The target is the mannitol-specific phosphotransferase enzyme IIA component from Spiroplasma.

Target sequence: MKLKEENIFLNIDLKNKEEVFEFLEEKLISLNLGNKEFIESMKSRDKKASVALGNYLALPHCEYEFSKKIKKSNLIIIKLKEKLIWDGSEILFVICLISSNDEQMDILANIGISFSDDDEVLNLFNTVKDAKQIIEFIEEED

Starting minibinder, 66 residues: MSLREIEELLEFIIEVIDQIIDALKEASKKYKGPENIYINLLLTEMIELRDMVESMLEEVEEEMEQ

Every structure here, and every gain, loss or neutral effect, is a computational estimate rather than a measurement.

## Variant 1: Ile37Leu and Tyr38Ser

Owing to Ile37Leu and Tyr38Ser, both in the binder's second helix, the complex is predicted to weaken. Leu37 keeps isoleucine's contacts with target Leu53, Asn55 and Phe115 and adds Gly112, but the short Ser38 loses tyrosine's contact with target Ser116. Hydrogen bonds to target Gln104 and Lys68 also disappear farther along the helix. Either mutation could be responsible, and the starting design remains the parent sequence.

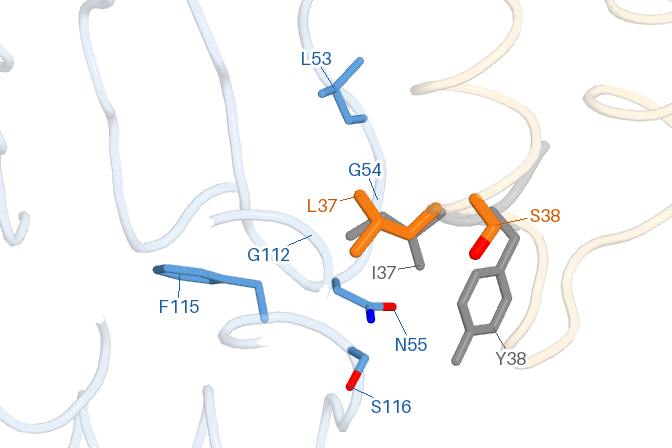
Ile37Leu and Tyr38Ser, with old side chains in gray, new ones in orange, and target residues including Leu53, Phe115 and Ser116 in blue. Here and below, any dashes link polar atoms that lie close in one sampled model; only those that persist from model to model count as bonds in the text.

## Variant 2: Ile37Val

The Ile37Val change seems to hurt predicted binding. Valine, one carbon smaller, still meets target Leu53 and Asn55 but no longer reaches Phe115. This suggests that nonpolar contact with that ring is worth preserving, and the mutation is dropped.

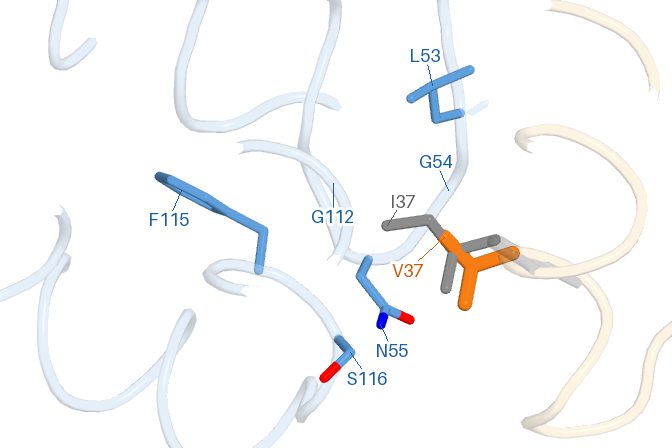
Ile37Val beside target Leu53, Asn55 and Phe115.

## Variant 3: Ile37Ala and Leu41Ala

Should the binder carry Ile37Ala and Leu41Ala, its affinity is expected to fall sharply. In the parent sequence, Ile37 lies against target Leu53, Asn55 and Phe115, while Leu41, a helical turn away, covers target Gly112. The variant cannot be placed reliably on the target, so its contacts are unknown. Trimming both side chains to methyl groups probably removes too much hydrophobic surface.

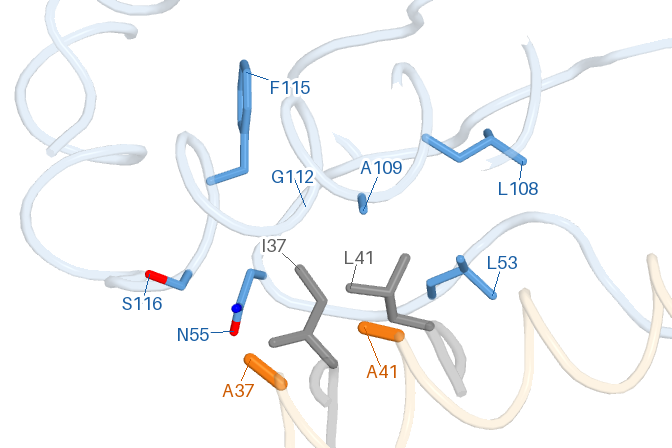
Ile37Ala and Leu41Ala with target Leu53, Gly112 and Phe115.

## Variant 4: Leu43Glu

According to the structural model, Leu43Glu decreases binding to the target. Binder Leu43 rests on target Ala49, which the glutamate only grazes. An alanine methyl group offers a carboxylate no polar partner, a plausible reason for the loss. Leu43 stays.

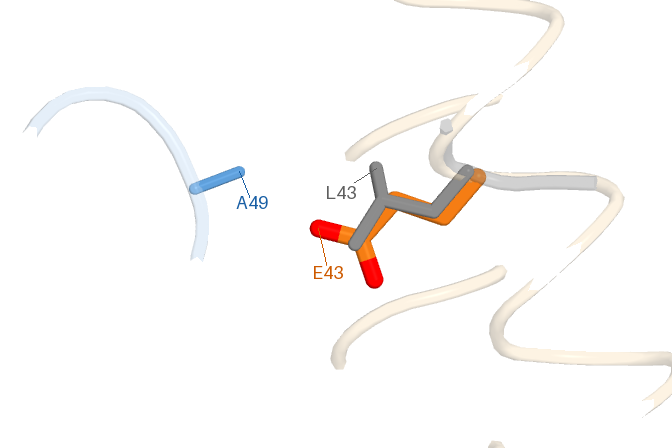
Leu43Glu next to target Ala49.

## Variant 5: Glu45Arg and Glu48Asp

Assuming the binder acquires Glu45Arg and Glu48Asp, the complex is predicted to be about as stable as before. The new arginine keeps the contact with target Met105 and adds a salt bridge to target Asp106. Binder Asp48 retains the salt bridge to target Arg45 and the hydrogen bond to His61, but loses target Gln104 and Met105. Gains and losses may cancel, and neither mutation is carried forward.

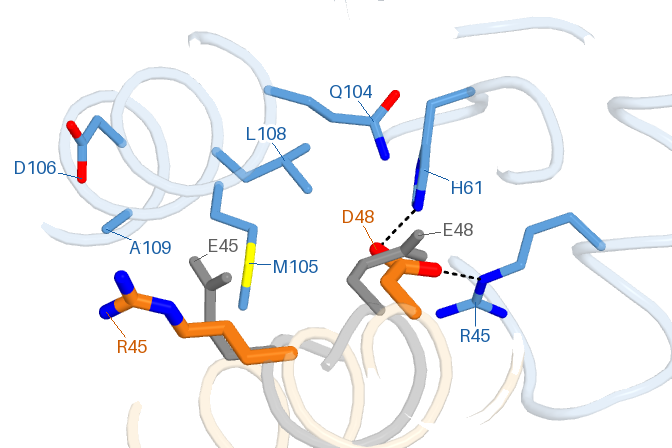
Glu45Arg and Glu48Asp among target Arg45, His61, Gln104, Met105 and Asp106.

## Variant 6: Asn40Thr and Glu45Asp

Owing to Asn40Thr and Glu45Asp, the modelled complex weakens greatly, leaving no trustworthy binding arrangement. In the parent sequence, Asn40 lies against target Leu53 and hydrogen-bonds to its backbone, while Glu45 touches target Met105. Threonine may be too short to reproduce that bond, and both replacements tend to be poor helix formers, but the two effects cannot be separated.

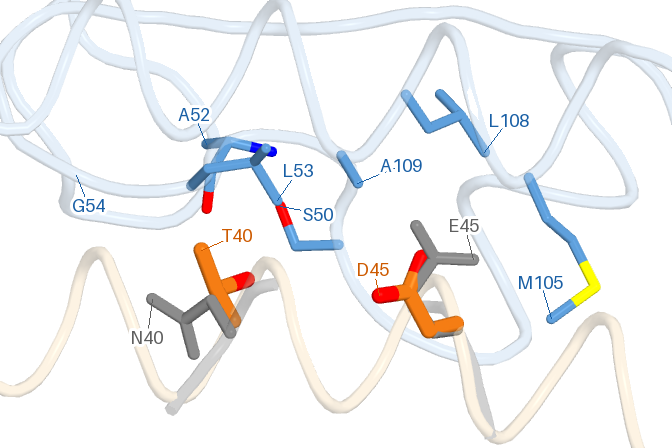
Asn40Thr and Glu45Asp overlaid on the parent's pose, near target Leu53 and Met105.

## Variant 7: Ile37Trp and Ser55His

The Ile37Trp and Ser55His pair seems to hurt computed binding. Trp37 keeps isoleucine's partners, adds target Gly54, Gly112 and Ser116, and hydrogen-bonds to the Gly112 backbone. Binder His55 retains target Tyr64 and Lys68 but loses serine's hydrogen bond to Glu65.

Packing also lapses between binder Asn40 and target Leu53, and between binder Ile47 and target Arg45. The bulky indole may shift the helix, or the histidine may be the costly part. Neither is kept.

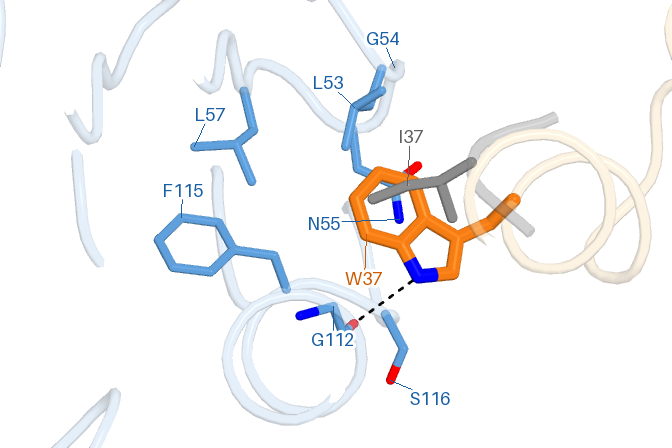
Ile37Trp with target Leu53, Gly54, Gly112, Phe115 and Ser116.

## Variant 8: Ile37Phe

Should the binder carry Ile37Phe, its affinity is predicted to rise. Phe37 holds on to target Leu53, Asn55 and Phe115 and extends to Gly54, Gly112 and Ser116. Glycines leave their backbone accessible, so a flat ring can probably cover this surface more fully than a branched side chain does. The neighboring packing lost in the tryptophan variant also survives. Phe37 joins the parent sequence.

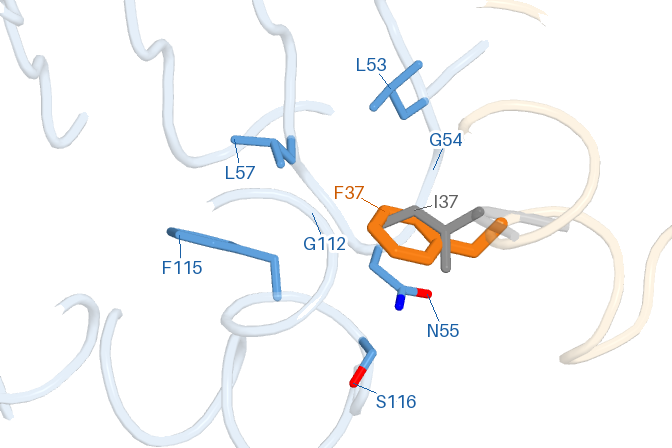
Ile37Phe among target Leu53, Gly54, Asn55, Gly112, Phe115 and Ser116.

## Variant 9: Leu43Asn and Asp51Glu

According to the structural model, Leu43Asn with Asp51Glu decreases binding. Asn43 gives up leucine's contact with target Ala49. Glu51 preserves the salt bridge to target Lys48 and the packing against Tyr64, and gains a hydrogen bond to the Tyr64 backbone, but it also approaches the negatively charged target Glu63. Charge repulsion, lost nonpolar contact or both could explain the result, and the pair is discarded.

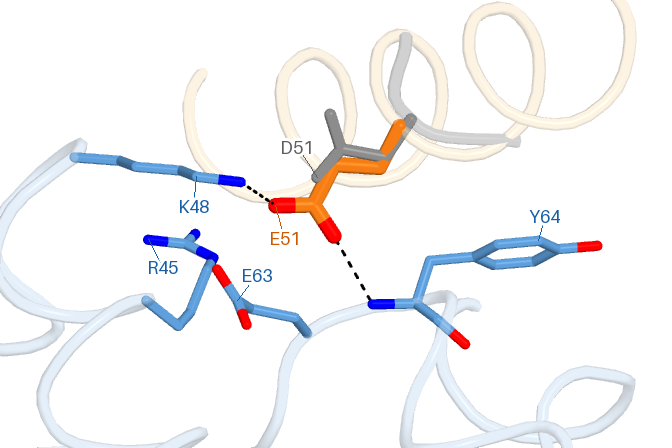
Asp51Glu near target Lys48, Glu63 and Tyr64.

## Variant 10: Asn40Met and Leu41Ser

Assuming the binder acquires Asn40Met and Leu41Ser, the complex is expected to be far less stable. No dependable placement emerges, so any explanation rests on the parent's contacts. Methionine cannot replace asparagine's hydrogen bond to the target Leu53 backbone, and serine offers little of the nonpolar bulk that leucine sets against target Gly112.

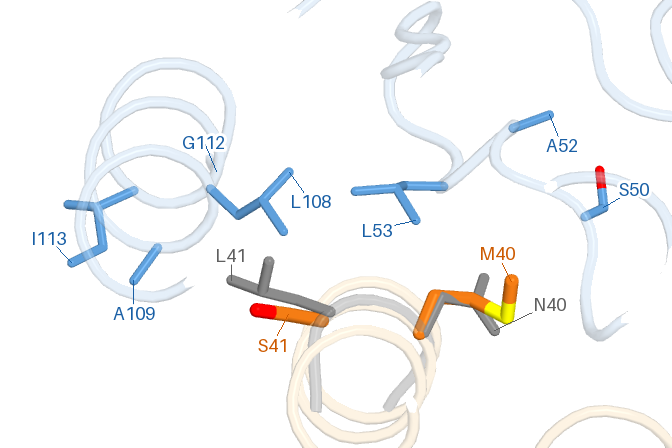
Asn40Met and Leu41Ser superimposed on the parent's pose, with target Leu53, Leu108 and Gly112.

## Variant 11: Leu41Val and Glu48Phe

Owing to Leu41Val and Glu48Phe, the predicted complex strengthens. Binder position 48 gives up its salt bridge to target Arg45 and its hydrogen bonds to His61 and Gln104, and the ring instead nestles among target Tyr64, Asn101, Gln104 and Met105. Where Leu41 covered target Gly112, Val41 only brushes Leu53, Leu108 and Gly112.

Elsewhere, binder Phe37 gains target Leu57, and binder Thr44 and Glu45 gain target Leu108, while binder Leu43 and Ile47 leave target Ala49. Burying a ring may pay better than polar bonds that compete with water, though neither mutation is tested alone. Both enter the parent sequence.

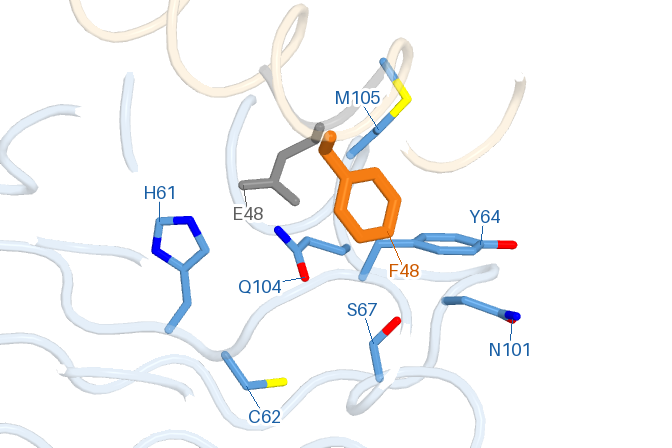
Glu48Phe with target His61, Tyr64, Asn101, Gln104 and Met105.

## Variant 12: Glu45Phe and Met52Phe

The Glu45Phe and Met52Phe changes seem to do little to predicted binding. Phe45 touches target Met105 and Leu108, just as the glutamate does. Binder position 52 switches from target Tyr64 to Met105, and binder Phe48 trades target Tyr64 for His61 and Leu97. The added rings appear mainly to redistribute packing, and the parent sequence stands.

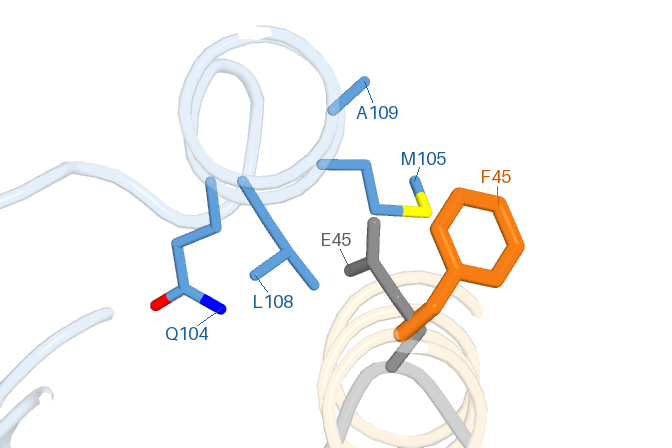
Glu45Phe beside target Met105 and Leu108.

## Variant 13: Phe37Tyr and Phe48Ile

Should the binder carry Phe37Tyr and Phe48Ile, its computed affinity falls steeply, and its position on the target becomes uncertain. Tyrosine adds a hydroxyl to a ring surrounded by target residues such as Leu53, Leu57 and Phe115, where it may lack room or a partner. Isoleucine may fail to span the patch between target Tyr64 and Met105. Both phenylalanines stay.

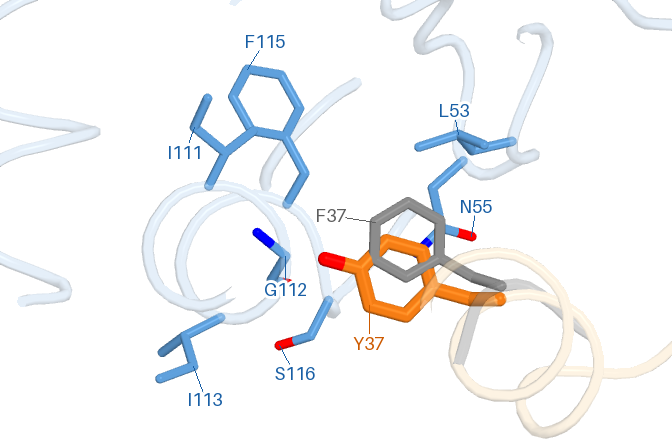
Phe37Tyr laid over the parent's pose, near target Leu53, Gly112 and Phe115.

## Variant 14: Asn40Thr and Phe48Val

According to the structural model, Asn40Thr with Phe48Val greatly decreases binding, and the binder sits differently. Thr40 meets target Gly112, with the backbone hydrogen bond to Leu53 gone. Val48 keeps only target Met105, losing Tyr64, Asn101 and Gln104. Removing a directional bond and a broad packing surface together probably lets the helix slip, and the variant is set aside.

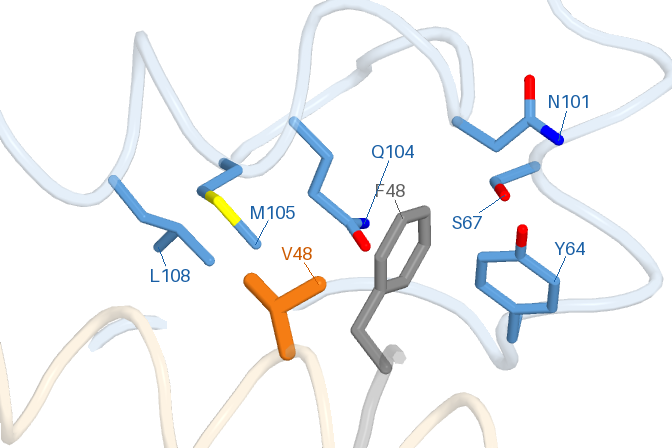
Phe48Val with target Tyr64, Asn101, Gln104 and Met105.

## Variant 15: Glu11Lys

Assuming the binder acquires Glu11Lys, the modelled complex is about as stable as before. Position 11 lies in the binder's first helix, and neither side chain makes a lasting contact with the target. That probably explains why reversing the charge matters so little. The parent sequence keeps Glu11.

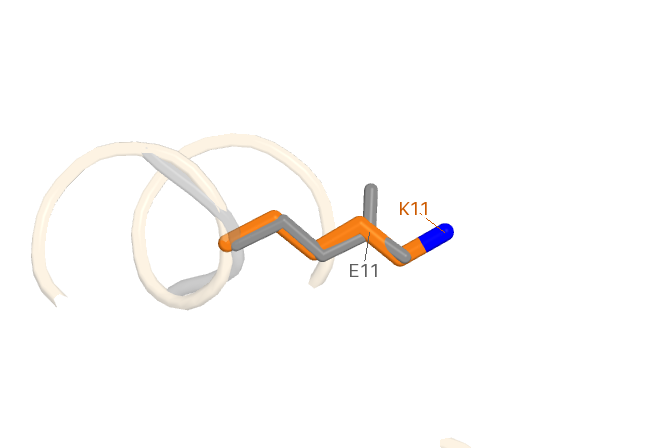
Glu11Lys, with no target residue close enough to draw.

## Variant 16: Glu45Leu and Ile47Val

Owing to Glu45Leu and Ile47Val, the complex is predicted to weaken. Leu45 retains target Met105 and Leu108, Val47 keeps target Arg45 and adds Lys48, and binder Leu43 regains target Ala49. These contacts do not explain the decline. Neither mutation is adopted.

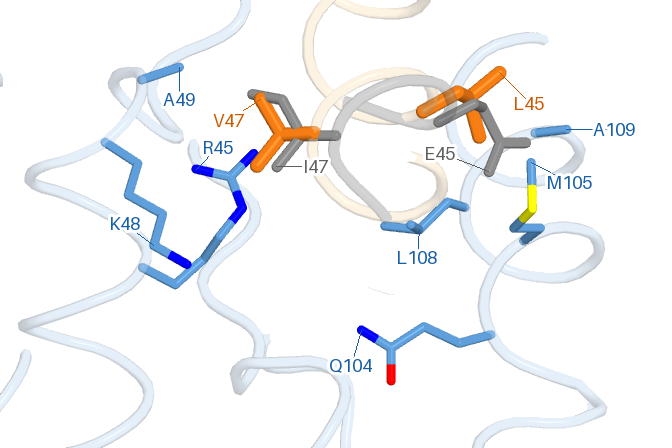
Glu45Leu and Ile47Val near target Arg45, Lys48, Met105 and Leu108.

## Variant 17: Pro34Asn and Glu54Lys

The Pro34Asn and Glu54Lys pair seems to help predicted binding. Pro34, early in the binder's second helix, has no persistent target contact, whereas Asn34 hydrogen-bonds to target Asn55 and the backbone of target Asp118. Binder Val41 also settles against target Leu108. Binder position 54 has no stable target partner as either glutamate or lysine. The new hydrogen bonds are a plausible explanation, but a contribution from the charge reversal cannot be excluded. Both mutations are kept.

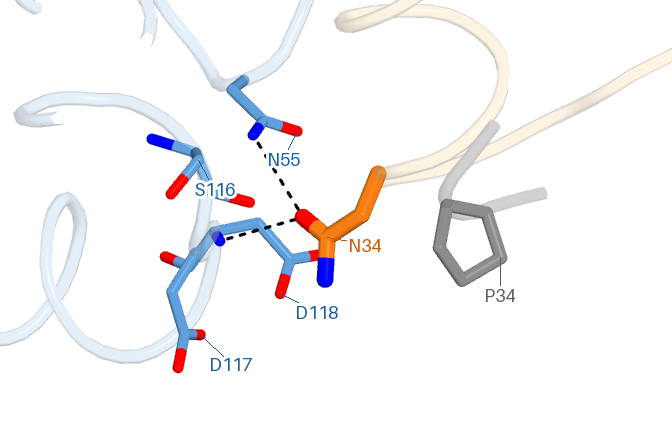
Pro34Asn beside target Asn55 and Asp118.

## What the predictions favor

The best design overall is variant 17, which carries Pro34Asn, Ile37Phe, Leu41Val, Glu48Phe and Glu54Lys. It is predicted to bind far better than the starting design, with a confidently modelled interface.

Final sequence: MSLREIEELLEFIIEVIDQIIDALKEASKKYKGNENFYINVLLTEMIFLRDMVKSMLEEVEEEMEQ

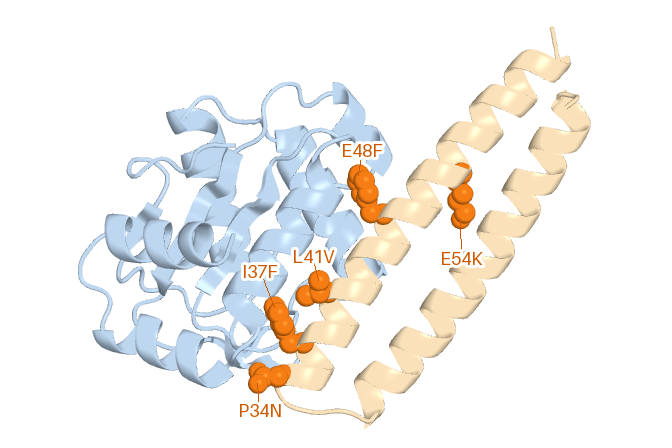
The final complex, with the target in pale blue, the binder in pale orange, and side chains that differ from the start as orange spheres.

The predictions favor a binding helix that presents phenylalanine at positions 37 and 48. Phe37 covers the target patch around Leu53, Gly112 and Phe115, and has the clearest support because it helps on its own. Phe48 lies between target Tyr64 and Met105 and is favored in combination with Val41, which joins binder Thr44 and Glu45 against target Leu108.

Around that packing, the favored design places polar side chains with specific partners. Binder Asn40 bonds to the target Leu53 backbone, and every variant replacing it fares far worse, although each carries a second mutation. Binder Asn34 reaches target Asn55 and Asp118, Asp51 pairs with target Lys48, and Ser55 bonds to target Glu65 and Lys68.

On the binder, the predictions argue against shrinking position 37 or putting glutamate at 43. With less certainty, since the evidence comes from pairs, they also disfavor tyrosine or tryptophan at 37, alanine or serine at 41, isoleucine or valine at 48, and a longer acid at 51 near target Glu63. Extra contacts alone are a poor guide, as several variants gain them without any predicted benefit.